Nanobody variants against a bacterial RelE/ParE family toxin

The target is a bacterial RelE/ParE family toxin from a type II toxin-antitoxin system.

Target sequence: MKKKAIYYEDRRNRRPVEKFINGFELKIKAKVLARIEFLEGRWQELRRPYVDALQEGLYELRVIFSGNQIRVIYAYMFSDYIVLLHGIIKKTREVPQEDMLKAKNRMNDFQMRFREGRIKLPKIE

Starting nanobody, numbered sequentially along the chain: QVQLQESGGGLVQAGGSLRLSCAVSGSAVSNNFMDWYRQAPGKQRELVASLLISGLALYADSVKGRFTITRDNAKNTVYLQMNSLKPEDTAVYYCHAWVLPPYGPRDFEEYWGQGTQVTVSS

This is the structural model for those sequences.
Amino acid sequence: MKKKAIYYEDRRNRRPVEKFINGFELKIKAKVLARIEFLEGRWQELRRPYVDALQEGLYELRVIFSGNQIRVIYAYMFSDYIVLLHGIIKKTREVPQEDMLKAKNRMNDFQMRFREGRIKLPKIE
Amino acid sequence: QVQLQESGGGLVQAGGSLRLSCAVSGSAVSNNFMDWYRQAPGKQRELVASLLISGLALYADSVKGRFTITRDNAKNTVYLQMNSLKPEDTAVYYCHAWVLPPYGPRDFEEYWGQGTQVTVSS
Repeated sequence: MKKKAIYYEDRRNRRPVEKFINGFELKIKAKVLARIEFLEGRWQELRRPYVDALQEGLYELRVIFSGNQIRVIYAYMFSDYIVLLHGIIKKTREVPQEDMLKAKNRMNDFQMRFREGRIKLPKIE
Repeated sequence: QVQLQESGGGLVQAGGSLRLSCAVSGSAVSNNFMDWYRQAPGKQRELVASLLISGLALYADSVKGRFTITRDNAKNTVYLQMNSLKPEDTAVYYCHAWVLPPYGPRDFEEYWGQGTQVTVSS
């Protein structure tokens, strides 16, 4: 069963993960986007080291490229969606607590606004 | 075993067009992330175009508007249409695939073709 990846959007309509991805050179951007598409189609099949469960419903998508450790923190939300919450580049094994907190706050913000009827989800085809 | 075979390279005058083909065996192109890379003499191999499973195409700035990546699922082939060719497009062009095998490793595996030479004369 396929899910749709969407970007977290803050109250000022900014999309931090989209900006993060668009900041990469073409080769890296293509690989990150390819991994997101793979996640959409095969989310039930993915395991370590490509994804990992973090805490409190957060997950990380791992993209390794030329020594760069790219992480996209995401959550399964709204039944059929994968919400991309926060992107980081790191050289350590663990996601720093400040990045975890940022992702958690974004997840809670988006959930709250969805319950308030303030989020319009794109159609799944 | 996944195999990629390029064809369609050759000598062409500046302003001309060529279409490169990449025949794929051992995997369906519709399930793969397909790329074209090129390597000019004395330079590093660079990504030229990428075609995602969704059909989204990405291009290097140097070829946007001139090159088009497509696939034909029935022929299991990926194409690179190259228009308005310039001498700086002269390179060996490589087909490249990211394939997730149905069994074994749970990451994409990279496969490369042998390359096809494109020479653009002024």

Every structure here, and every gain, loss or unchanged result, is computed rather than measured.

What does p.Leu52Asn + p.Leu100Phe + p.Arg106Leu, spanning CDR2 and CDR3, do to the starting nanobody? It brings a large predicted loss. Originally, binder Leu52 rests against target Leu33, Ala34 and Glu37, while binder Leu100 and Arg106 meet target Phe38 and Tyr50, respectively. The variant cannot be placed reliably on the toxin, and no single mutation can be blamed.

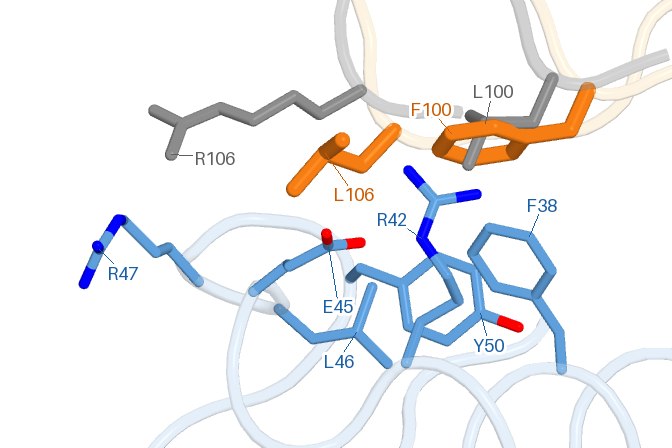
The p.Arg106Leu and p.Leu100Phe sites near target Phe38 and Tyr50, with old side chains gray, new ones orange and target residues blue. These views use one predicted model apiece and draw its polar contacts as dashes; the description keeps to bonds found in a majority of the models.

How does p.Leu58Phe in CDR2 fare? It is predicted to bind far worse. The leucine lies against Leu26 and Ala30 on a target helix. A rigid aromatic ring may fit poorly there, although there is no dependable model of the new contacts.

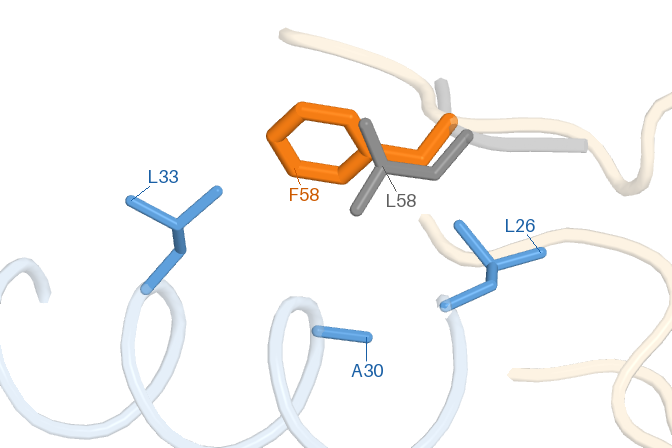
The p.Leu58Phe site with target Leu26, Ala30 and Leu33.

What happens with p.Ser54Ile, also in CDR2? The modelled interaction gets much weaker, and the binding position becomes uncertain. Binder Ser54 hydrogen-bonds to target Glu37 through both backbone and side chain. Isoleucine has no hydroxyl, so it probably deprives that carboxylate of a polar partner.

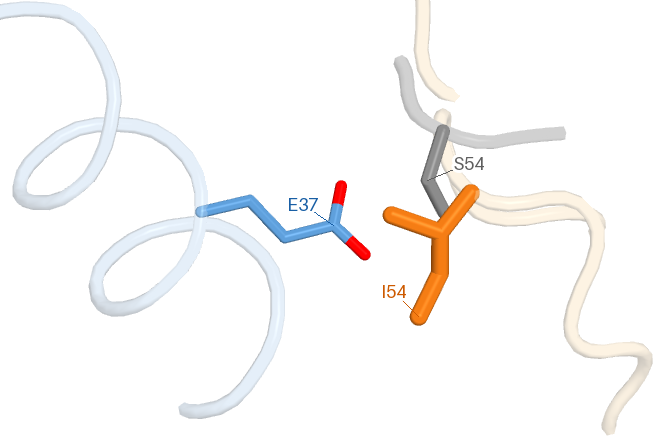
The p.Ser54Ile site beside target Glu37.

Does p.Phe33Asn in CDR1 make a difference? Yes, it gives a predicted gain and becomes the parent sequence. Both side chains touch target Ala34, but binder Ile53 now reaches target Phe38, and binder Leu100 reaches target Tyr50. Removing the bulky ring may let the neighbouring loops settle closer.

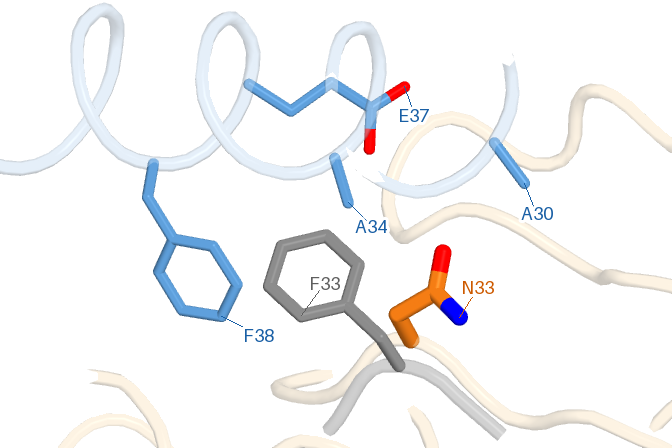
The p.Phe33Asn site with target Ala30, Ala34, Glu37 and Phe38.

What about p.Asn33Glu at the same position? It is predicted to bind worse, so asparagine stays. Contact with target Ala34 persists, but binder Asp107 no longer leans on target Tyr50. A longer, charged side chain may be less welcome than a neutral amide beside the nonpolar alanine.

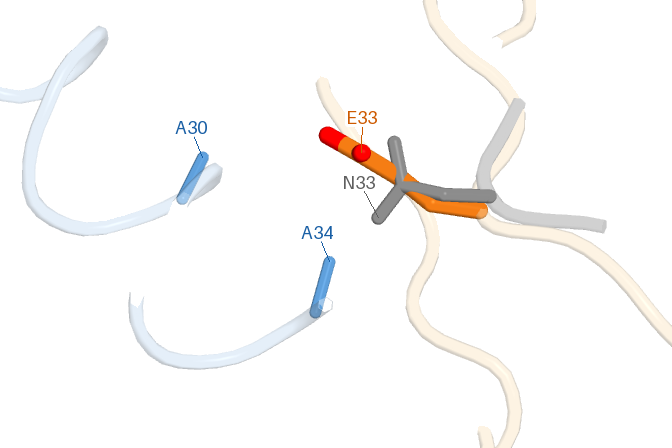
The p.Asn33Glu site with target Ala30 and Ala34.

How does CDR2 respond to p.Leu52His? The result is a large predicted loss. Histidine keeps leucine's contacts with target Leu33 and Glu37 and adds target Ala30 and Ala34, yet binder Ser54 loses its backbone hydrogen bond to target Glu37. The polar ring may disturb the loop's fit, a reminder that touching more residues need not help.

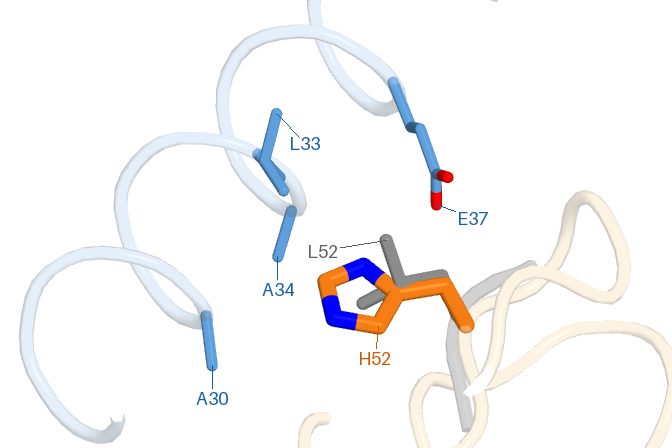
The p.Leu52His site among target Ala30, Leu33, Ala34 and Glu37.

What follows from p.Pro102Ile in CDR3? The modelled interaction gets much stronger, and the mutation joins Asn33 in the parent sequence. Proline has no consistent partner, whereas isoleucine lies against target Phe38 and Arg42. Its branched hydrocarbon plausibly suits the aromatic ring and the arginine's aliphatic stem. The nanobody also shifts: its Ser54, Leu58 and Trp98 gain contact with target Glu37, Leu33 and Ala34, respectively, while its Asn33 and Ile53 lose contacts.

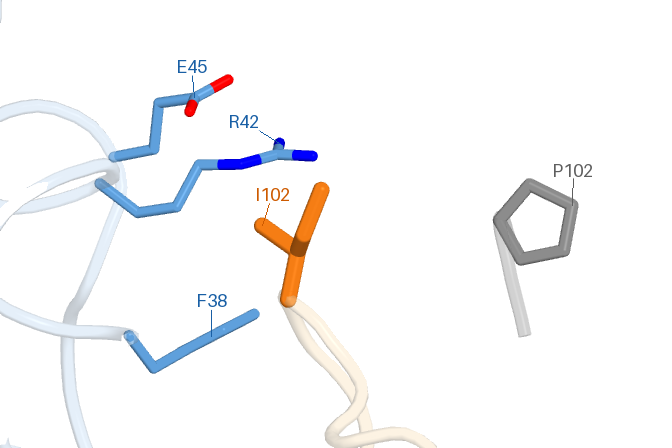
The p.Pro102Ile site near target Phe38, Arg42 and Glu45, with the old binder laid onto the new pose.

What is the effect of p.Ser54Asn + p.Leu100Ala + p.Ile102Asp, across CDR2 and CDR3? This variant is predicted to bind far worse. Binder Asn54 preserves the hydrogen bonds to target Glu37. However, binder Ala100 keeps only target Phe38, giving up Ala34 and Arg35, and binder Asp102 leaves target Phe38 and merely grazes Arg42. Reduced hydrophobic coverage is a likely explanation, though these mutations are not tested separately.

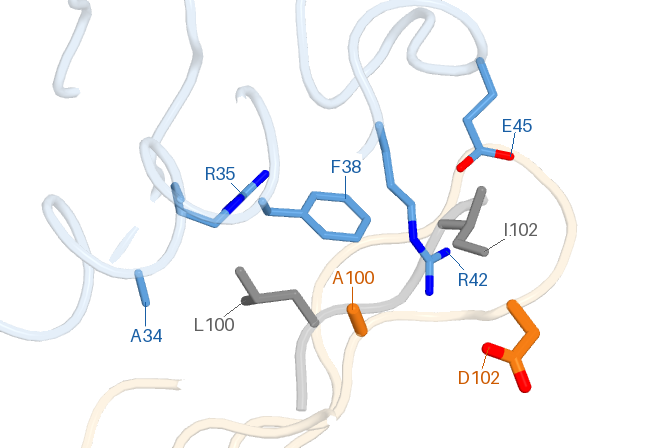
The p.Leu100Ala and p.Ile102Asp sites with target Ala34, Arg35, Phe38 and Arg42.

Does p.Phe108Glu in CDR3 alter the prediction? Modelled binding stays about the same, and the parent sequence is kept. The ring's contacts with target Lys31 and Phe65 give way to a salt bridge with that lysine, while binder Asp107 loses a backbone hydrogen bond to target Arg35. These changes may roughly cancel.

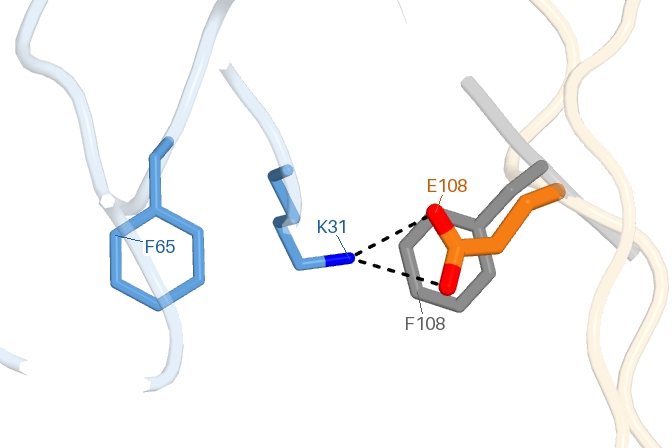
The p.Phe108Glu site with target Lys31 and Phe65.

And the shorter acid, p.Phe108Asp? It too is predicted to be neutral and is not carried forward. Aspartate also forms a salt bridge with target Lys31. Elsewhere, backbone bonding to target Arg35 passes from binder Asp107 to Pro101, and binder Leu100 and Arg106 lose interactions with target Phe38 and Tyr50, respectively.

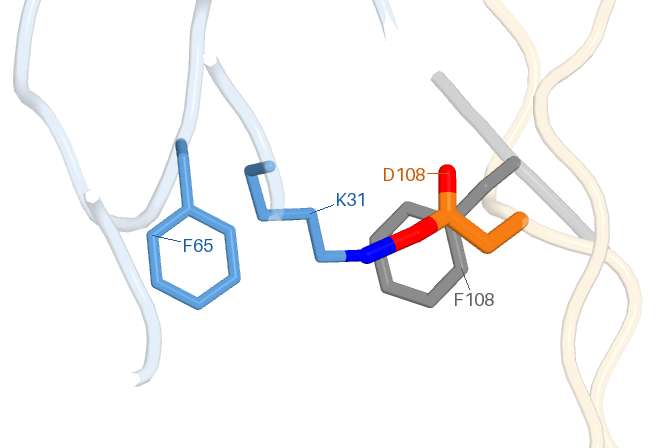
The p.Phe108Asp site with target Lys31 and Phe65.

What does the uncharged p.Phe108Thr do? Predicted binding is again essentially unchanged, so phenylalanine remains. Threonine only brushes target Lys31, and the surrounding loop rearranges much as with aspartate. Apparently neither a ring nor a salt bridge is essential at this position.

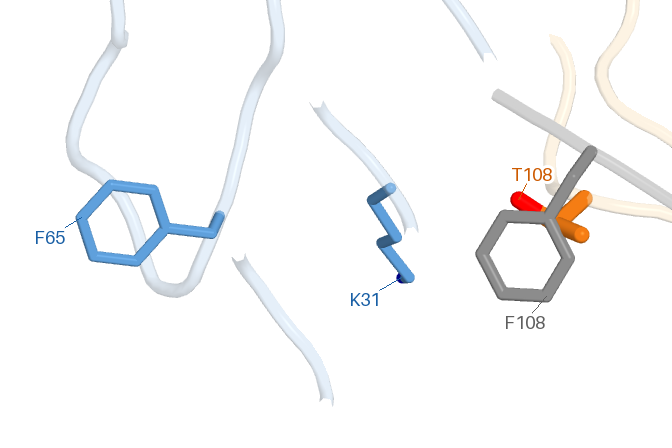
The p.Phe108Thr site with target Lys31 and Phe65.

How does p.Leu58Trp + p.Pro101Tyr + p.Tyr103Val, in CDR2 and CDR3, turn out? It produces a large predicted loss, with no trustworthy bound arrangement. In the parent sequence, Leu58 sits against target Ala30 and Leu33, while binder Pro101 and Tyr103 hardly engage the toxin. Tryptophan at 58 is a suspect, given the phenylalanine result there, but its effect is not isolated.

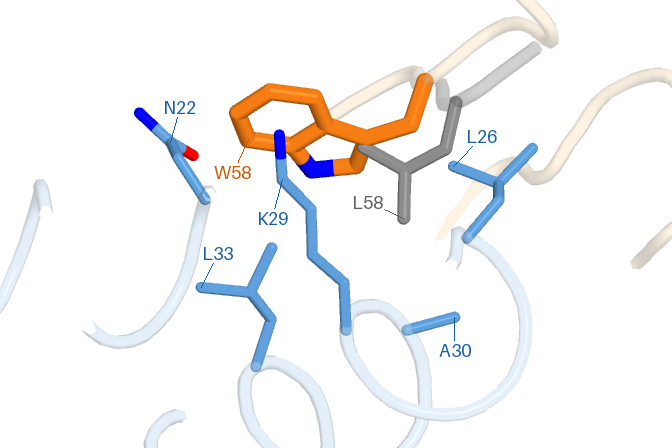
The p.Leu58Trp site with target Leu26, Lys29, Ala30 and Leu33.

What if the only mutation is p.Leu58Arg? The modelled interaction becomes far weaker, and the new contacts cannot be determined. Leucine's partners, target Ala30 and Leu33, are nonpolar. This patch seems to prefer a moderate aliphatic side chain to either a long charged one or an aromatic ring.

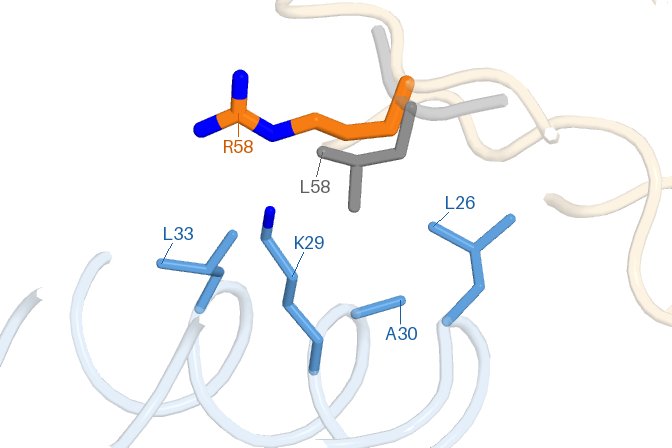
The p.Leu58Arg site with target Leu26, Lys29, Ala30 and Leu33.

What comes of p.Ser50Lys + p.Ser54Tyr + p.Leu56Lys, all in CDR2? The variant is predicted to bind much worse and finds no convincing position on the toxin. In the parent sequence, Ser50 skims target Ala30, and binder Leu56 skims target Leu33 and Glu37. Long charged side chains there, or a bulky ring replacing the serine bonded to target Glu37, could each disrupt the fit.

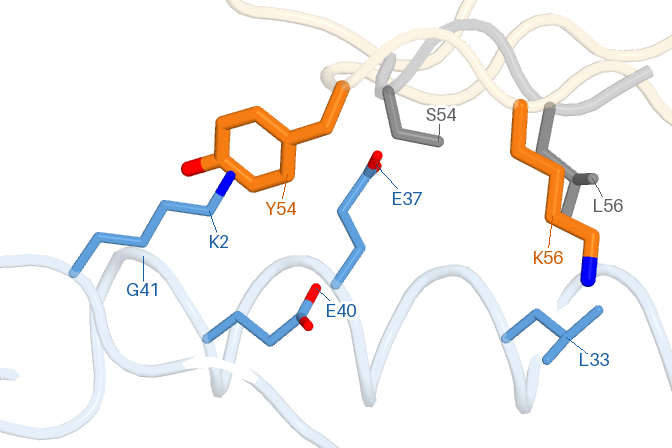
The p.Ser54Tyr and p.Leu56Lys sites with target Leu33, Glu37 and Glu40.

Does p.Leu56Phe in CDR2 matter? The predicted effect is negligible, and the parent sequence stands. The ring makes fuller contact with target Leu33 than leucine does, but binder Leu58 exchanges that same partner for target Lys29. One contact may simply replace another.

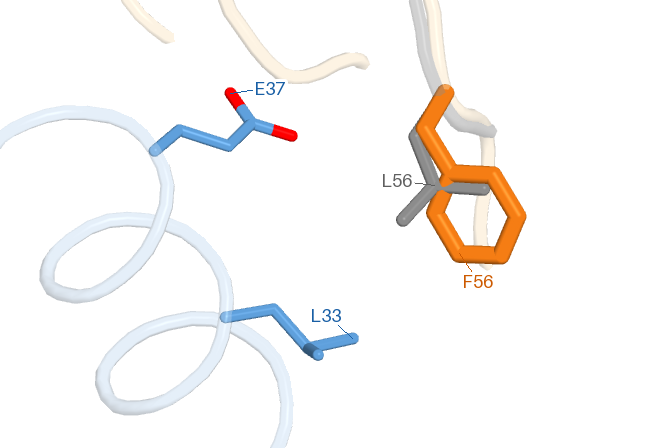
The p.Leu56Phe site beside target Leu33 and Glu37.

How does CDR3 respond to p.Pro101Ile + p.Tyr103Gly + p.Phe108Glu? There is a predicted gain, and all three mutations are kept. Binder Ile101, like the proline, only grazes target Phe38 and Tyr50. Binder Gly103 replaces a glancing contact with a backbone hydrogen bond to target Tyr50, as binder Gly104 and Arg106 lose theirs. Binder Glu108 gives up target Phe65 but lies along target Lys31 and forms a salt bridge with it, and binder Ile102 now reaches target Leu46. Since p.Phe108Glu alone is neutral, the gain probably needs one or both of the other mutations, perhaps through a more flexible loop.

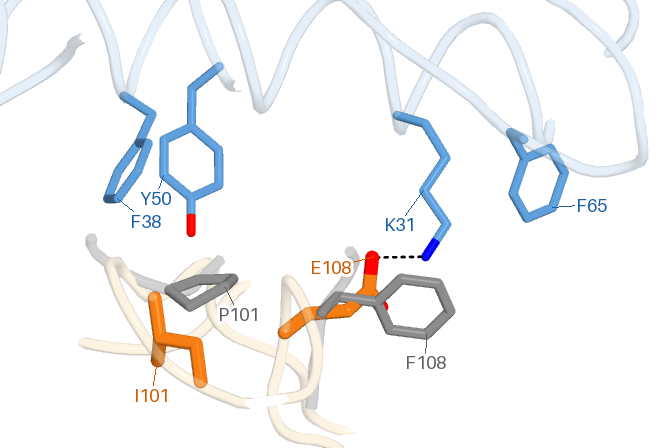
The p.Phe108Glu and p.Pro101Ile sites with target Lys31, Phe38, Tyr50 and Phe65.

Which design is best overall? It carries p.Phe33Asn + p.Pro101Ile + p.Pro102Ile + p.Tyr103Gly + p.Phe108Glu, has a confidently modelled interface, and is predicted to bind far better than the starting nanobody.

Final sequence: QVQLQESGGGLVQAGGSLRLSCAVSGSAVSNNNMDWYRQAPGKQRELVASLLISGLALYADSVKGRFTITRDNAKNTVYLQMNSLKPEDTAVYYCHAWVLIIGGPRDEEEYWGQGTQVTVSS

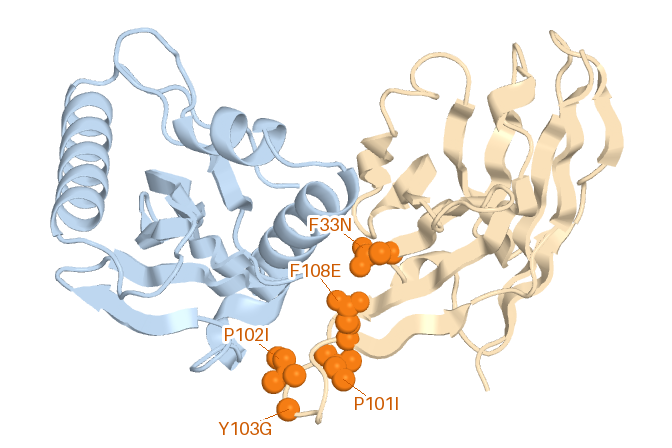
The whole final complex, with the target pale blue, the binder pale orange and side chains that differ from the start as orange spheres.

What does this target want from a binder? The predictions favor hydrophobic coverage of its helical face. Binder Leu47, in the framework, meets target Leu26 and Lys27, while binder Leu52, Leu58 and Trp98 cover the stretch from target Ala30 to Glu37. Binder Leu100 and Ile102 share target Phe38, with isoleucine at 102 giving the clearest single predicted gain.

Around that surface, the predictions favor matched polar partners: a small hydrogen-bond donor at binder position 54 for target Glu37, an acid at binder 107 for target Arg35, and CDR3 backbone for target Tyr50. Binder position 108 is tolerant, with an acid able to pair with target Lys31, and binder position 33 does better with asparagine than with phenylalanine or glutamate. In the binder, the predictions argue against aromatic rings or arginine at 58, histidine at 52, bulky hydrophobic groups at 54 and, less certainly, stripping the aliphatic side chains from 100 and 102.